# Side-chain changes in a minibinder against Thermosphaera aggregans thioredoxin

The target was thioredoxin from Thermosphaera aggregans, or possibly one domain of it. Its binding site centred on a helix carrying both hydrophobic residues and arginines, along with a neighbouring strand and loops.

Target sequence: MYELNSREEFERALTANELVIIEYYYPGSKESSILSETIKELEKHIDPNIFVCKVNALREDITGEKLSPTPLIRVYYKGAMIFEQKGVFENLDLNVQVLRRGIRSTLASKGVKIRV

Starting minibinder, 93 residues: SARDRIDGMLRRIEALLGDPDGLIDALIELDPADFAVADALMDGEISVEEYRRYVRRLDAFLERLLAALRRHAPDETEAIREVEDIAEQNKED

Computed backbone of the complex, before any changes:
Amino acid sequence: MYELNSREEFERALTANELVIIEYYYPGSKESSILSETIKELEKHIDPNIFVCKVNALREDITGEKLSPTPLIRVYYKGAMIFEQKGVFENLDLNVQVLRRGIRSTLASKGVKIRV
Amino acid sequence: SARDRIDGMLRRIEALLGDPDGLIDALIELDPADFAVADALMDGEISVEEYRRYVRRLDAFLERLLAALRRHAPDETEAIREVEDIAEQNKED
């Protein structure tokens, strides 16, 4: 999974890609490790043009915000956040199902036809 | 409770599905219901088994909505296409 290592990369990810999935991770977090595995599984099923990446949530200089210490996933469409989910379950298949349904519902409500 | 809130949302969707003039409103209410079920799971207010049962009910409502749209509002081509797309993607789960 590509890691965003600068504010420029973060902004480029949002402007250069129609749909972006960003994992906000905390180094050494078990929950972040589970979320990373969840996103790896998710990538097998989604539109290959979706840009999937991660950023260290402690890097306020990159994200532009101070975040709570919990795993976070955000989905951005044309540079705007359309979906956010905090937390993760131990069960990989459950995490994937919950994410896919949430993202699908969000995209459908906006008339966006991108496979998730 | 989260269960009471979800059950109320599902009863409303079911009532809307029984009304040919309520089908677009049923479509609009499906997304909030899906989010409420997911939120309740994430908050620990319902079990995984309850989540899966609610999801199966929502998927069944979506199929009923598609059939009702085709029968009673076939000119709602955008809504029909939207429901077809969601139903197809959900079957991949």
């Amino acid at each position: 999974m590509y890691e965003l290592n600068s504010r420029e990369e973060f902004e480029r990810a949002l402007t250069a890609n129609e749909l972006v999935i960003i994992e906000y991770y905390y180094p050494g977090s078990k929950e972040s490790s589970i979320l990373s595995e969840t996103i790896k599984e998710l990538e097998k099923h989604i539109d290959p043009n979706i840009f999937v990446c991660k950023v260290n949530a402690l890097r306020e200089d990159i994200t532009g915000e101070k975040l709570s210490p919990t795993p976070l996933i955000r989905v951005y469409y044309k540079g705007a956040m359309i979906f956010e989910q905090k937390g993760v379950f131990e069960n990989l298949d459950l995490n994937v199902q919950v994410l896919r349904r949430g993202i699908r519902s969000t995209l459908a409500s906006k008339g966006v036809k991108i496979r998730v | 409770s989260a269960r009471d809130r979800i059950d109320g949302m599902l009863r409303r969707i079911e009532a809307l599905l029984g009304d040919p003039d309520g089908l677009i409103d049923a479509l609009i209410e499906l997304d909030p219901a899906d989010f409420a079920v997911a939120d309740a799971l994430m908050d620990g207010e319902i079990s995984v088994e309850e989540y899966r049962r609610y999801v199966r009910r929502l998927d069944a409502f979506l199929e009923r909505l598609l059939a009702a749209l085709r029968r009673h509002a076939p000119d709602e081509t955008e809504a029909i296409r939207e429901v077809e797309d969601i139903a197809e993607q959900n079957k991949e789960d």

All structures and binding outcomes here were predicted by computation, and none was measured. Each mutant was built from and compared with the reference, meaning the best design up to that point. Every change was made in the binder.

## D59→E, D85→E and N90→P

With D59→E, D85→E and N90→P, predicted binding was greatly reduced. Binder D59 had formed a salt bridge with target R101, and binder N90 a hydrogen bond to target R104, while binder D85 had no steady partner. The mutant could not be placed reliably, so its contacts were unknown. Proline lacks a backbone NH and may have distorted helix 4, but its effect was not isolated.

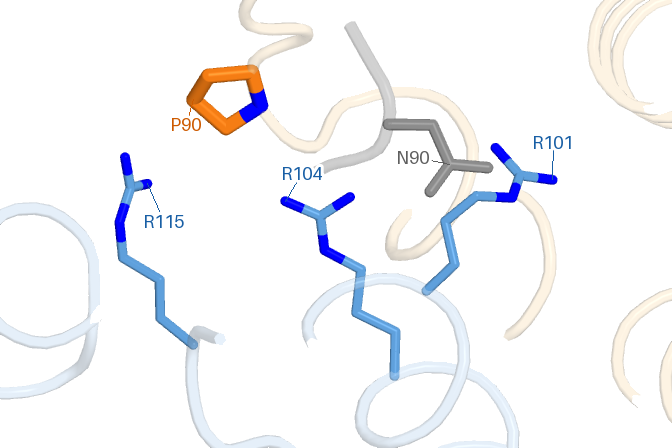
N90→P, laid onto the earlier design's pose near target R101, R104 and R115, with the old side chain gray, the new one orange and target residues blue. Throughout, dashed lines are the polar contacts of just the one model drawn; only those that persist from model to model count as bonds in the text.

## M42→I

M42→I improved predicted binding and became the reference. The methionine, in helix 2, had rested against target G87 and F89, whereas isoleucine met Q85 on the target's strand and V98 on its helix. The stiffer, branched side chain probably fitted better between the two. The gain came even though binder D31 lost contact with target S105, and binder F35 stopped packing against target G102 and S105.

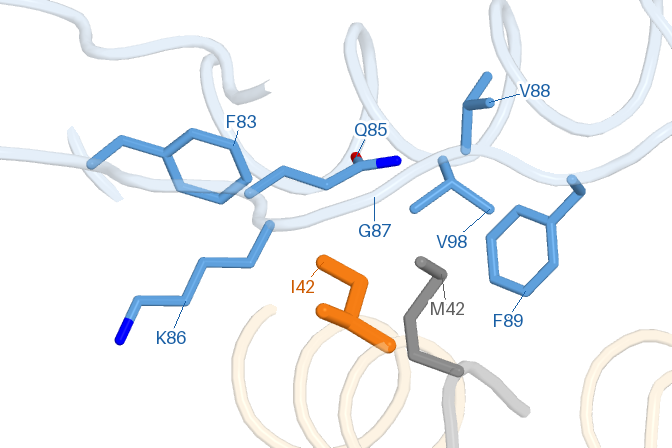
M42→I beside target Q85, G87, F89 and V98.

## D34→E, D39→M and Q89→E

Computed binding went up with D34→E, D39→M and Q89→E, and all three were carried forward. In helix 2, binder E34 preserved the salt bridge to target R101, and the new methionine grazed target F83 and E84, where aspartate had made no steady contact. In helix 4, binder E89 replaced hydrogen bonds to target R104 with a salt bridge and lay against target R115.

Elsewhere, binder I42 reached target F83, and binder N90 and E92 gained hydrogen bonds to target R101 and H45, respectively. Closer hydrophobic contact or the rearranged polar network could have helped, but no single change could be credited.

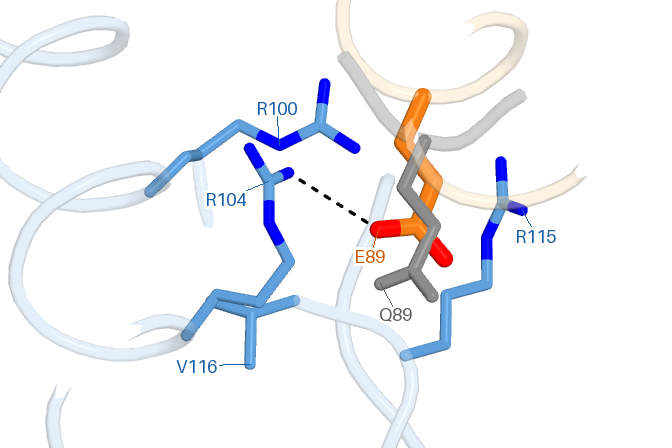
Q89→E among target R100, R104, R115 and V116.

## V55→R, E89→D and N90→G

The combination of V55→R, E89→D and N90→G was predicted to weaken binding greatly. Binder V55, in helix 3, had leaned on target R101. Arginine put a second positive charge there, and binder E34 and D59 both lost their salt bridges to that target residue. The shorter D89 and G90 of the binder also gave up a salt bridge and hydrogen bonds to the target's arginines. Repulsion and lost reach were both plausible causes.

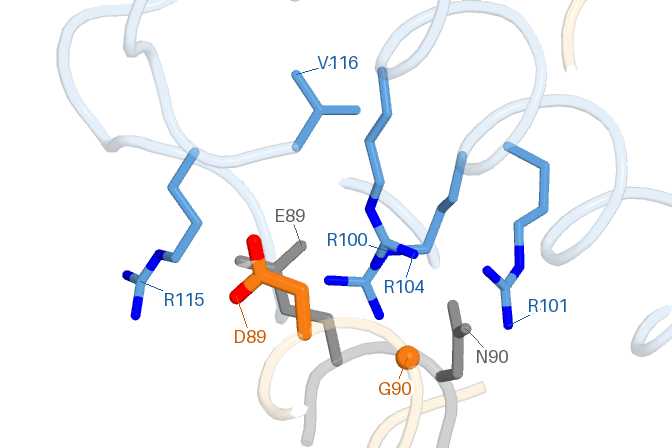
E89→D and N90→G with target R100, R101, R104 and R115.

## L41→M, L58→Q and E89→Y

L41→M, L58→Q and E89→Y left predicted binding about unchanged and were not kept. Methionine covered target F89 as leucine had, and binder position 58 lost only a glancing contact with target R101. Tyrosine traded the salt bridge to target R104 for packing along target R100, R104, R115 and V116. Binder D31 and E34 picked up bridges to target R104 while binder N90 lost its hydrogen bonds, so gains and losses may have cancelled.

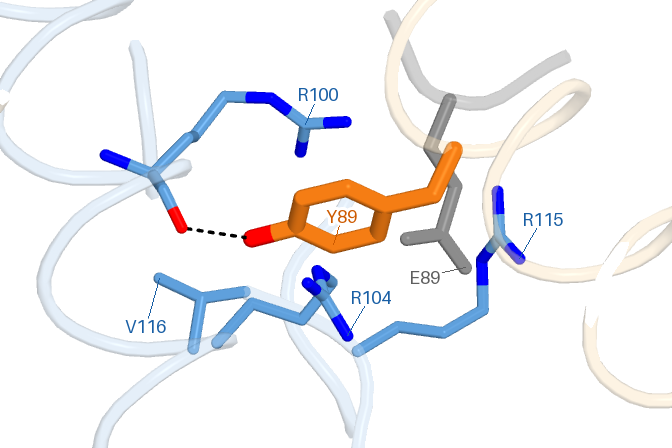
E89→Y next to target R100, R104, R115 and V116.

## I42→M and E89→Q

Predicted affinity decreased when I42→M and E89→Q restored two starting residues, so the reference stood. Methionine touched target F83, Q85 and V98 just as isoleucine had, although binder F35 came away from target F83. Glutamine held target R104 through a hydrogen bond in place of the salt bridge. This mutant alone could not distinguish a poorer hydrophobic fit from the loss of charge.

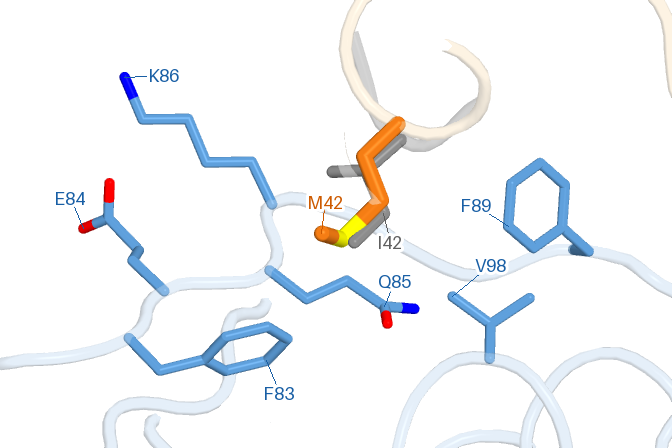
I42→M facing target F83, Q85 and V98.

## I42→H

On its own, I42→H sent computed binding sharply down. Histidine stayed against target Q85 and V98 and even hydrogen-bonded to the former, but neither it nor binder F35 retained contact with target F83. A flat, polar ring apparently suited this spot much less than isoleucine, and the added hydrogen bond did not compensate.

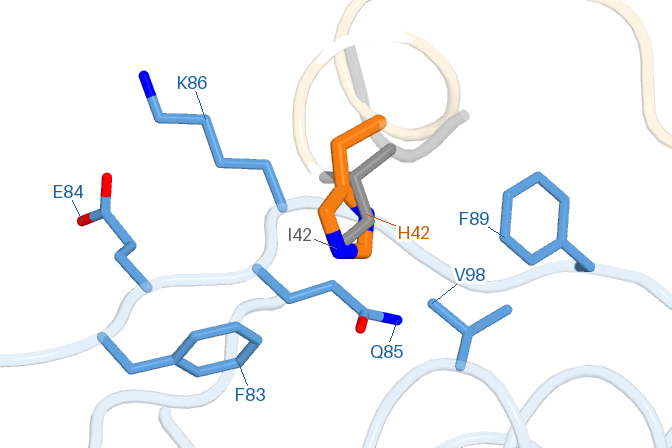
I42→H alongside target F83, Q85 and V98.

## D93→V

After D93→V, predicted binding was essentially unchanged, and aspartate stayed in the reference. At the binder's C-terminus, it had touched target Q97 and formed a salt bridge with target R100, whereas valine found no lasting partner. The bridge seemed dispensable, perhaps because binder E92 also paired with that arginine.

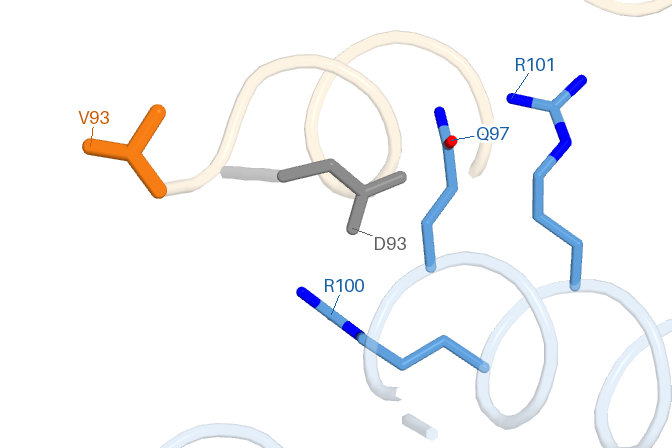
D93→V near target Q97, R100 and R101.

## R5→E, P32→A and A38→T

Computed binding held level with R5→E, P32→A and A38→T, and none was retained. Binder positions 5 and 32 had no steady target contact before or after. In helix 2, threonine settled against target G102, which alanine had only brushed, but binder F35 lost target F83, possibly offsetting any benefit.

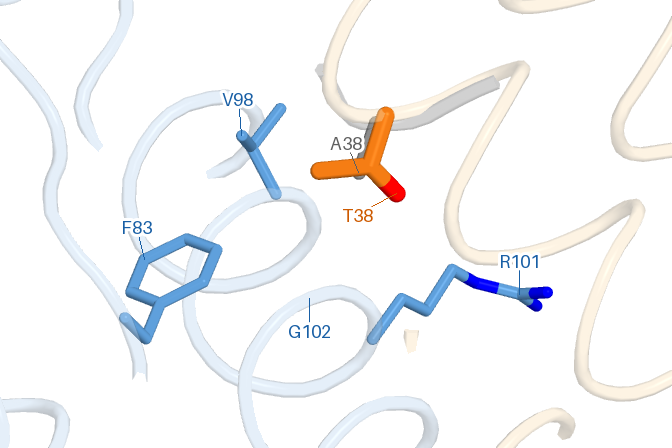
A38→T with target F83, V98, R101 and G102.

## D31→N, I42→H and I86→L

Together, D31→N, I42→H and I86→L were expected to hurt binding badly. Binder positions 31 and 86 made marginal contacts at most in either form. Histidine kept only target Q85, losing isoleucine's hydrophobic partners, target F83 and V98. Since I42→H had caused a large predicted drop alone, it was the likeliest cause here.

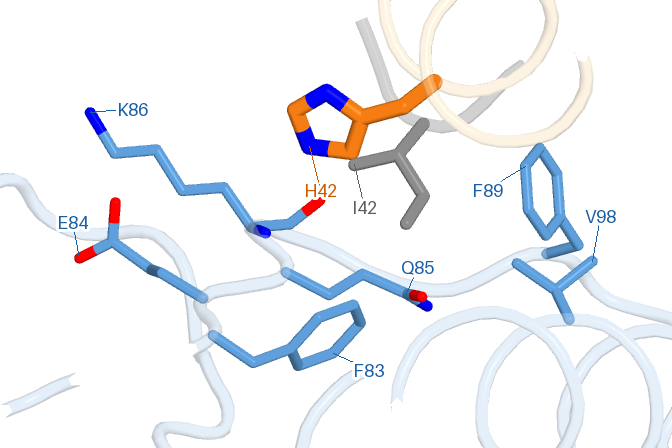
I42→H shown with target F83, Q85, F89 and V98.

## I42→F, Y51→I and E89→W

Predicted affinity decreased steeply with I42→F, Y51→I and E89→W. The changes replaced the isoleucine lying between the target's strand and helix, a helix 3 tyrosine resting on target L94 and V98, and the glutamate paired with target R104. No trustworthy bound arrangement emerged. Crowding by the new aromatic rings or loss of the tyrosine's broad surface could therefore only be guessed at.

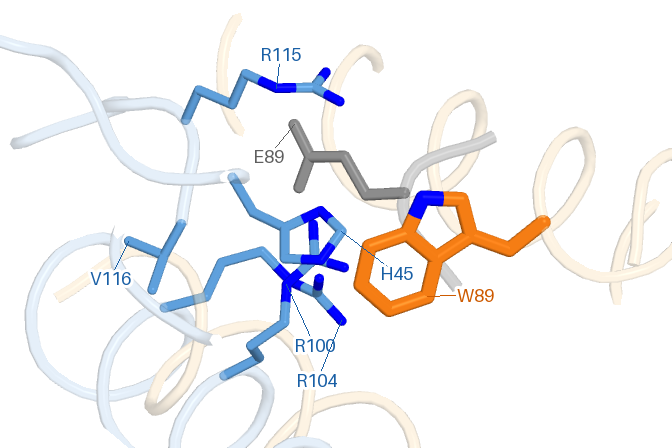
E89→W, superimposed on the earlier design's pose, with target H45, R100, R104 and R115.

## D31→K, F35→L and I42→V

D31→K, F35→L and I42→V, all in helix 2, greatly reduced predicted binding. Lysine touched target A108 more firmly than aspartate had, but brought positive charge toward an arginine-rich face. Leucine kept target F83 while losing phenylalanine's contact with target T106 and the backbone hydrogen bond to target S105. Valine reached target Q85 but no longer F83 or V98. The two smaller side chains probably left the interface underfilled.

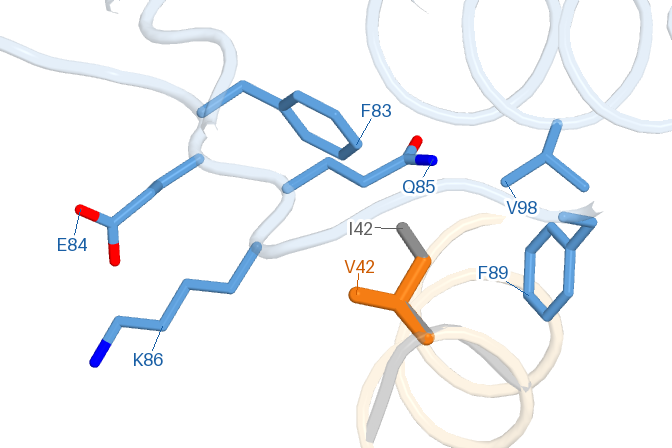
I42→V opposite target F83, Q85 and V98.

## E82→R and E89→Q

The pair E82→R and E89→Q made little difference to computed binding and was not adopted. Binder position 82, in helix 4, lost a salt bridge to target K113, and glutamine exchanged the bridge to target R104 for hydrogen bonds. Neither ion pair appeared essential, though a new one between binder D93 and target R104 may have compensated.

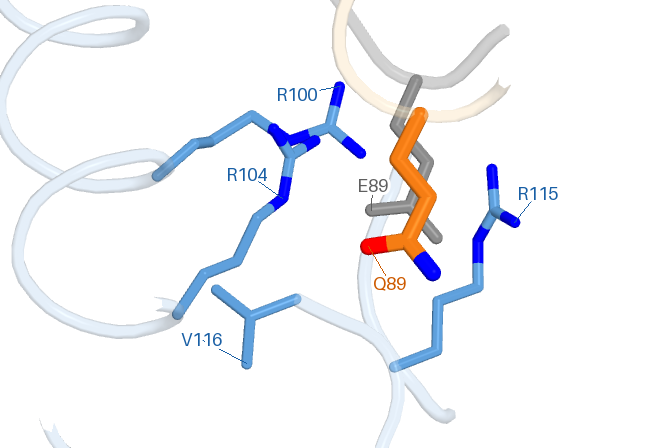
E89→Q beside target R100, R104, R115 and V116.

## I42→Q, E92→N and D93→N

Computed binding went far down with I42→Q, E92→N and D93→N. Glutamine hydrogen-bonded to target Q85 but lost isoleucine's contacts with target F83 and V98. The asparagines gave up both salt bridges to target R100, the bridge to target R115 and the hydrogen bond to target H45. A polar residue at binder position 42, the loss of both acidic side chains, or the two together could have been responsible.

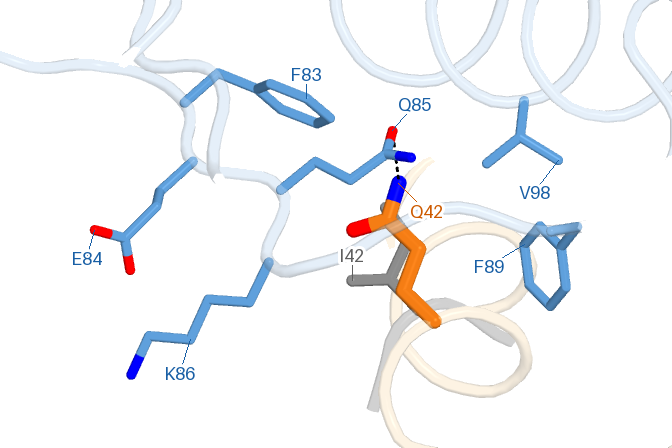
I42→Q near target F83, Q85 and V98.

## E89→Q

E89→Q alone left predicted affinity about the same, and glutamate remained. The salt bridge to target R104 became a hydrogen bond, and contact with target R115 disappeared, so a neutral partner seemed sufficient. In hindsight, this pointed to methionine as the likelier problem when I42→M and E89→Q were combined.

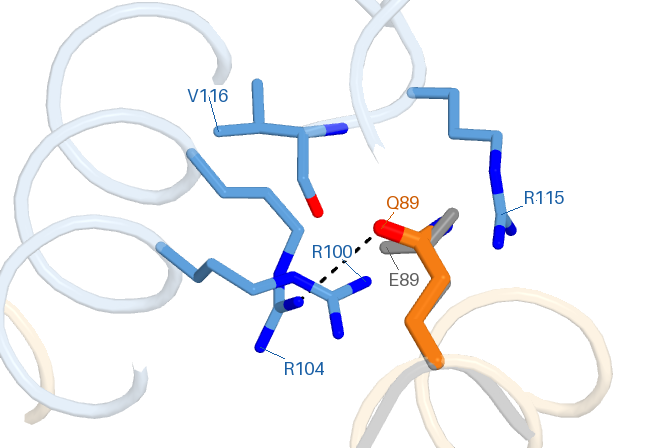
E89→Q with target R100, R104, R115 and V116.

## D31→H and D93→N

D31→H and D93→N were predicted to strengthen binding, and both entered the reference. Histidine lay against target A108 and S109, which aspartate had only skimmed. Asparagine swapped the terminal salt bridge to target R100 for a hydrogen bond and lost target Q97. Given the earlier tolerance of valine at binder position 93, the ring's added packing was the more plausible source of the gain, though neither change was tested alone.

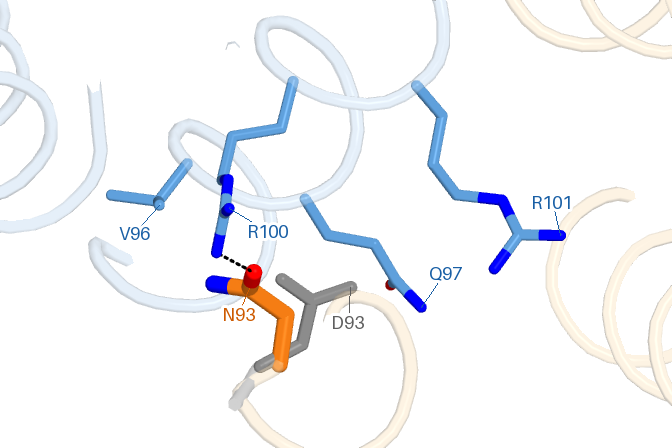
D93→N next to target V96, Q97, R100 and R101.

## The resulting design

The best design carried D31→H, D34→E, D39→M, M42→I, Q89→E and D93→N. Its predicted binding was greatly improved over the start, and its interface was modelled with confidence.

Final sequence: SARDRIDGMLRRIEALLGDPDGLIDALIELHPAEFAVAMALIDGEISVEEYRRYVRRLDAFLERLLAALRRHAPDETEAIREVEDIAEENKEN

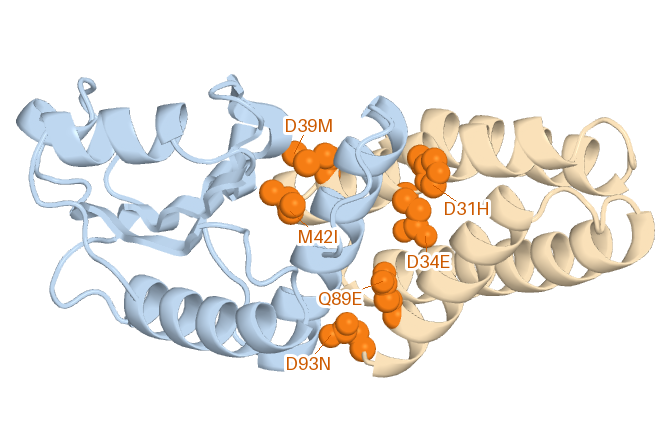
The whole final complex, with the target pale blue, the binder pale orange and side chains that differ from the start as orange spheres.

## What this target wanted from a binder

The predictions favored a hydrophobic patch bordered by partners for the target's arginines. The clearest preference was isoleucine at binder position 42, against target F83, Q85 and V98. Around it, binder F35 and M39 covered target F83, binder L41 met target F89, and binder V48 and Y51 covered target L94, although their individual contributions were untested. At the edge, the favored design set binder H31 against target A108 and S109.

On the polar side, acidic binder E34 and D59 paired with target R101, binder N90 hydrogen-bonded to target R101 and R104, and binder E92 bridged target R100 and R115. Binder positions 89 and 93 were more forgiving, as each could lose its charge with little predicted effect.

The predictions argued against histidine at binder position 42, and less strongly against methionine. On the weaker evidence of combined changes, they also disfavored glutamine, valine or phenylalanine there, smaller residues at binder positions 35 and 51, positive charge beside target R101, proline or glycine at binder position 90, and neutralizing binder positions 92 and 93 together.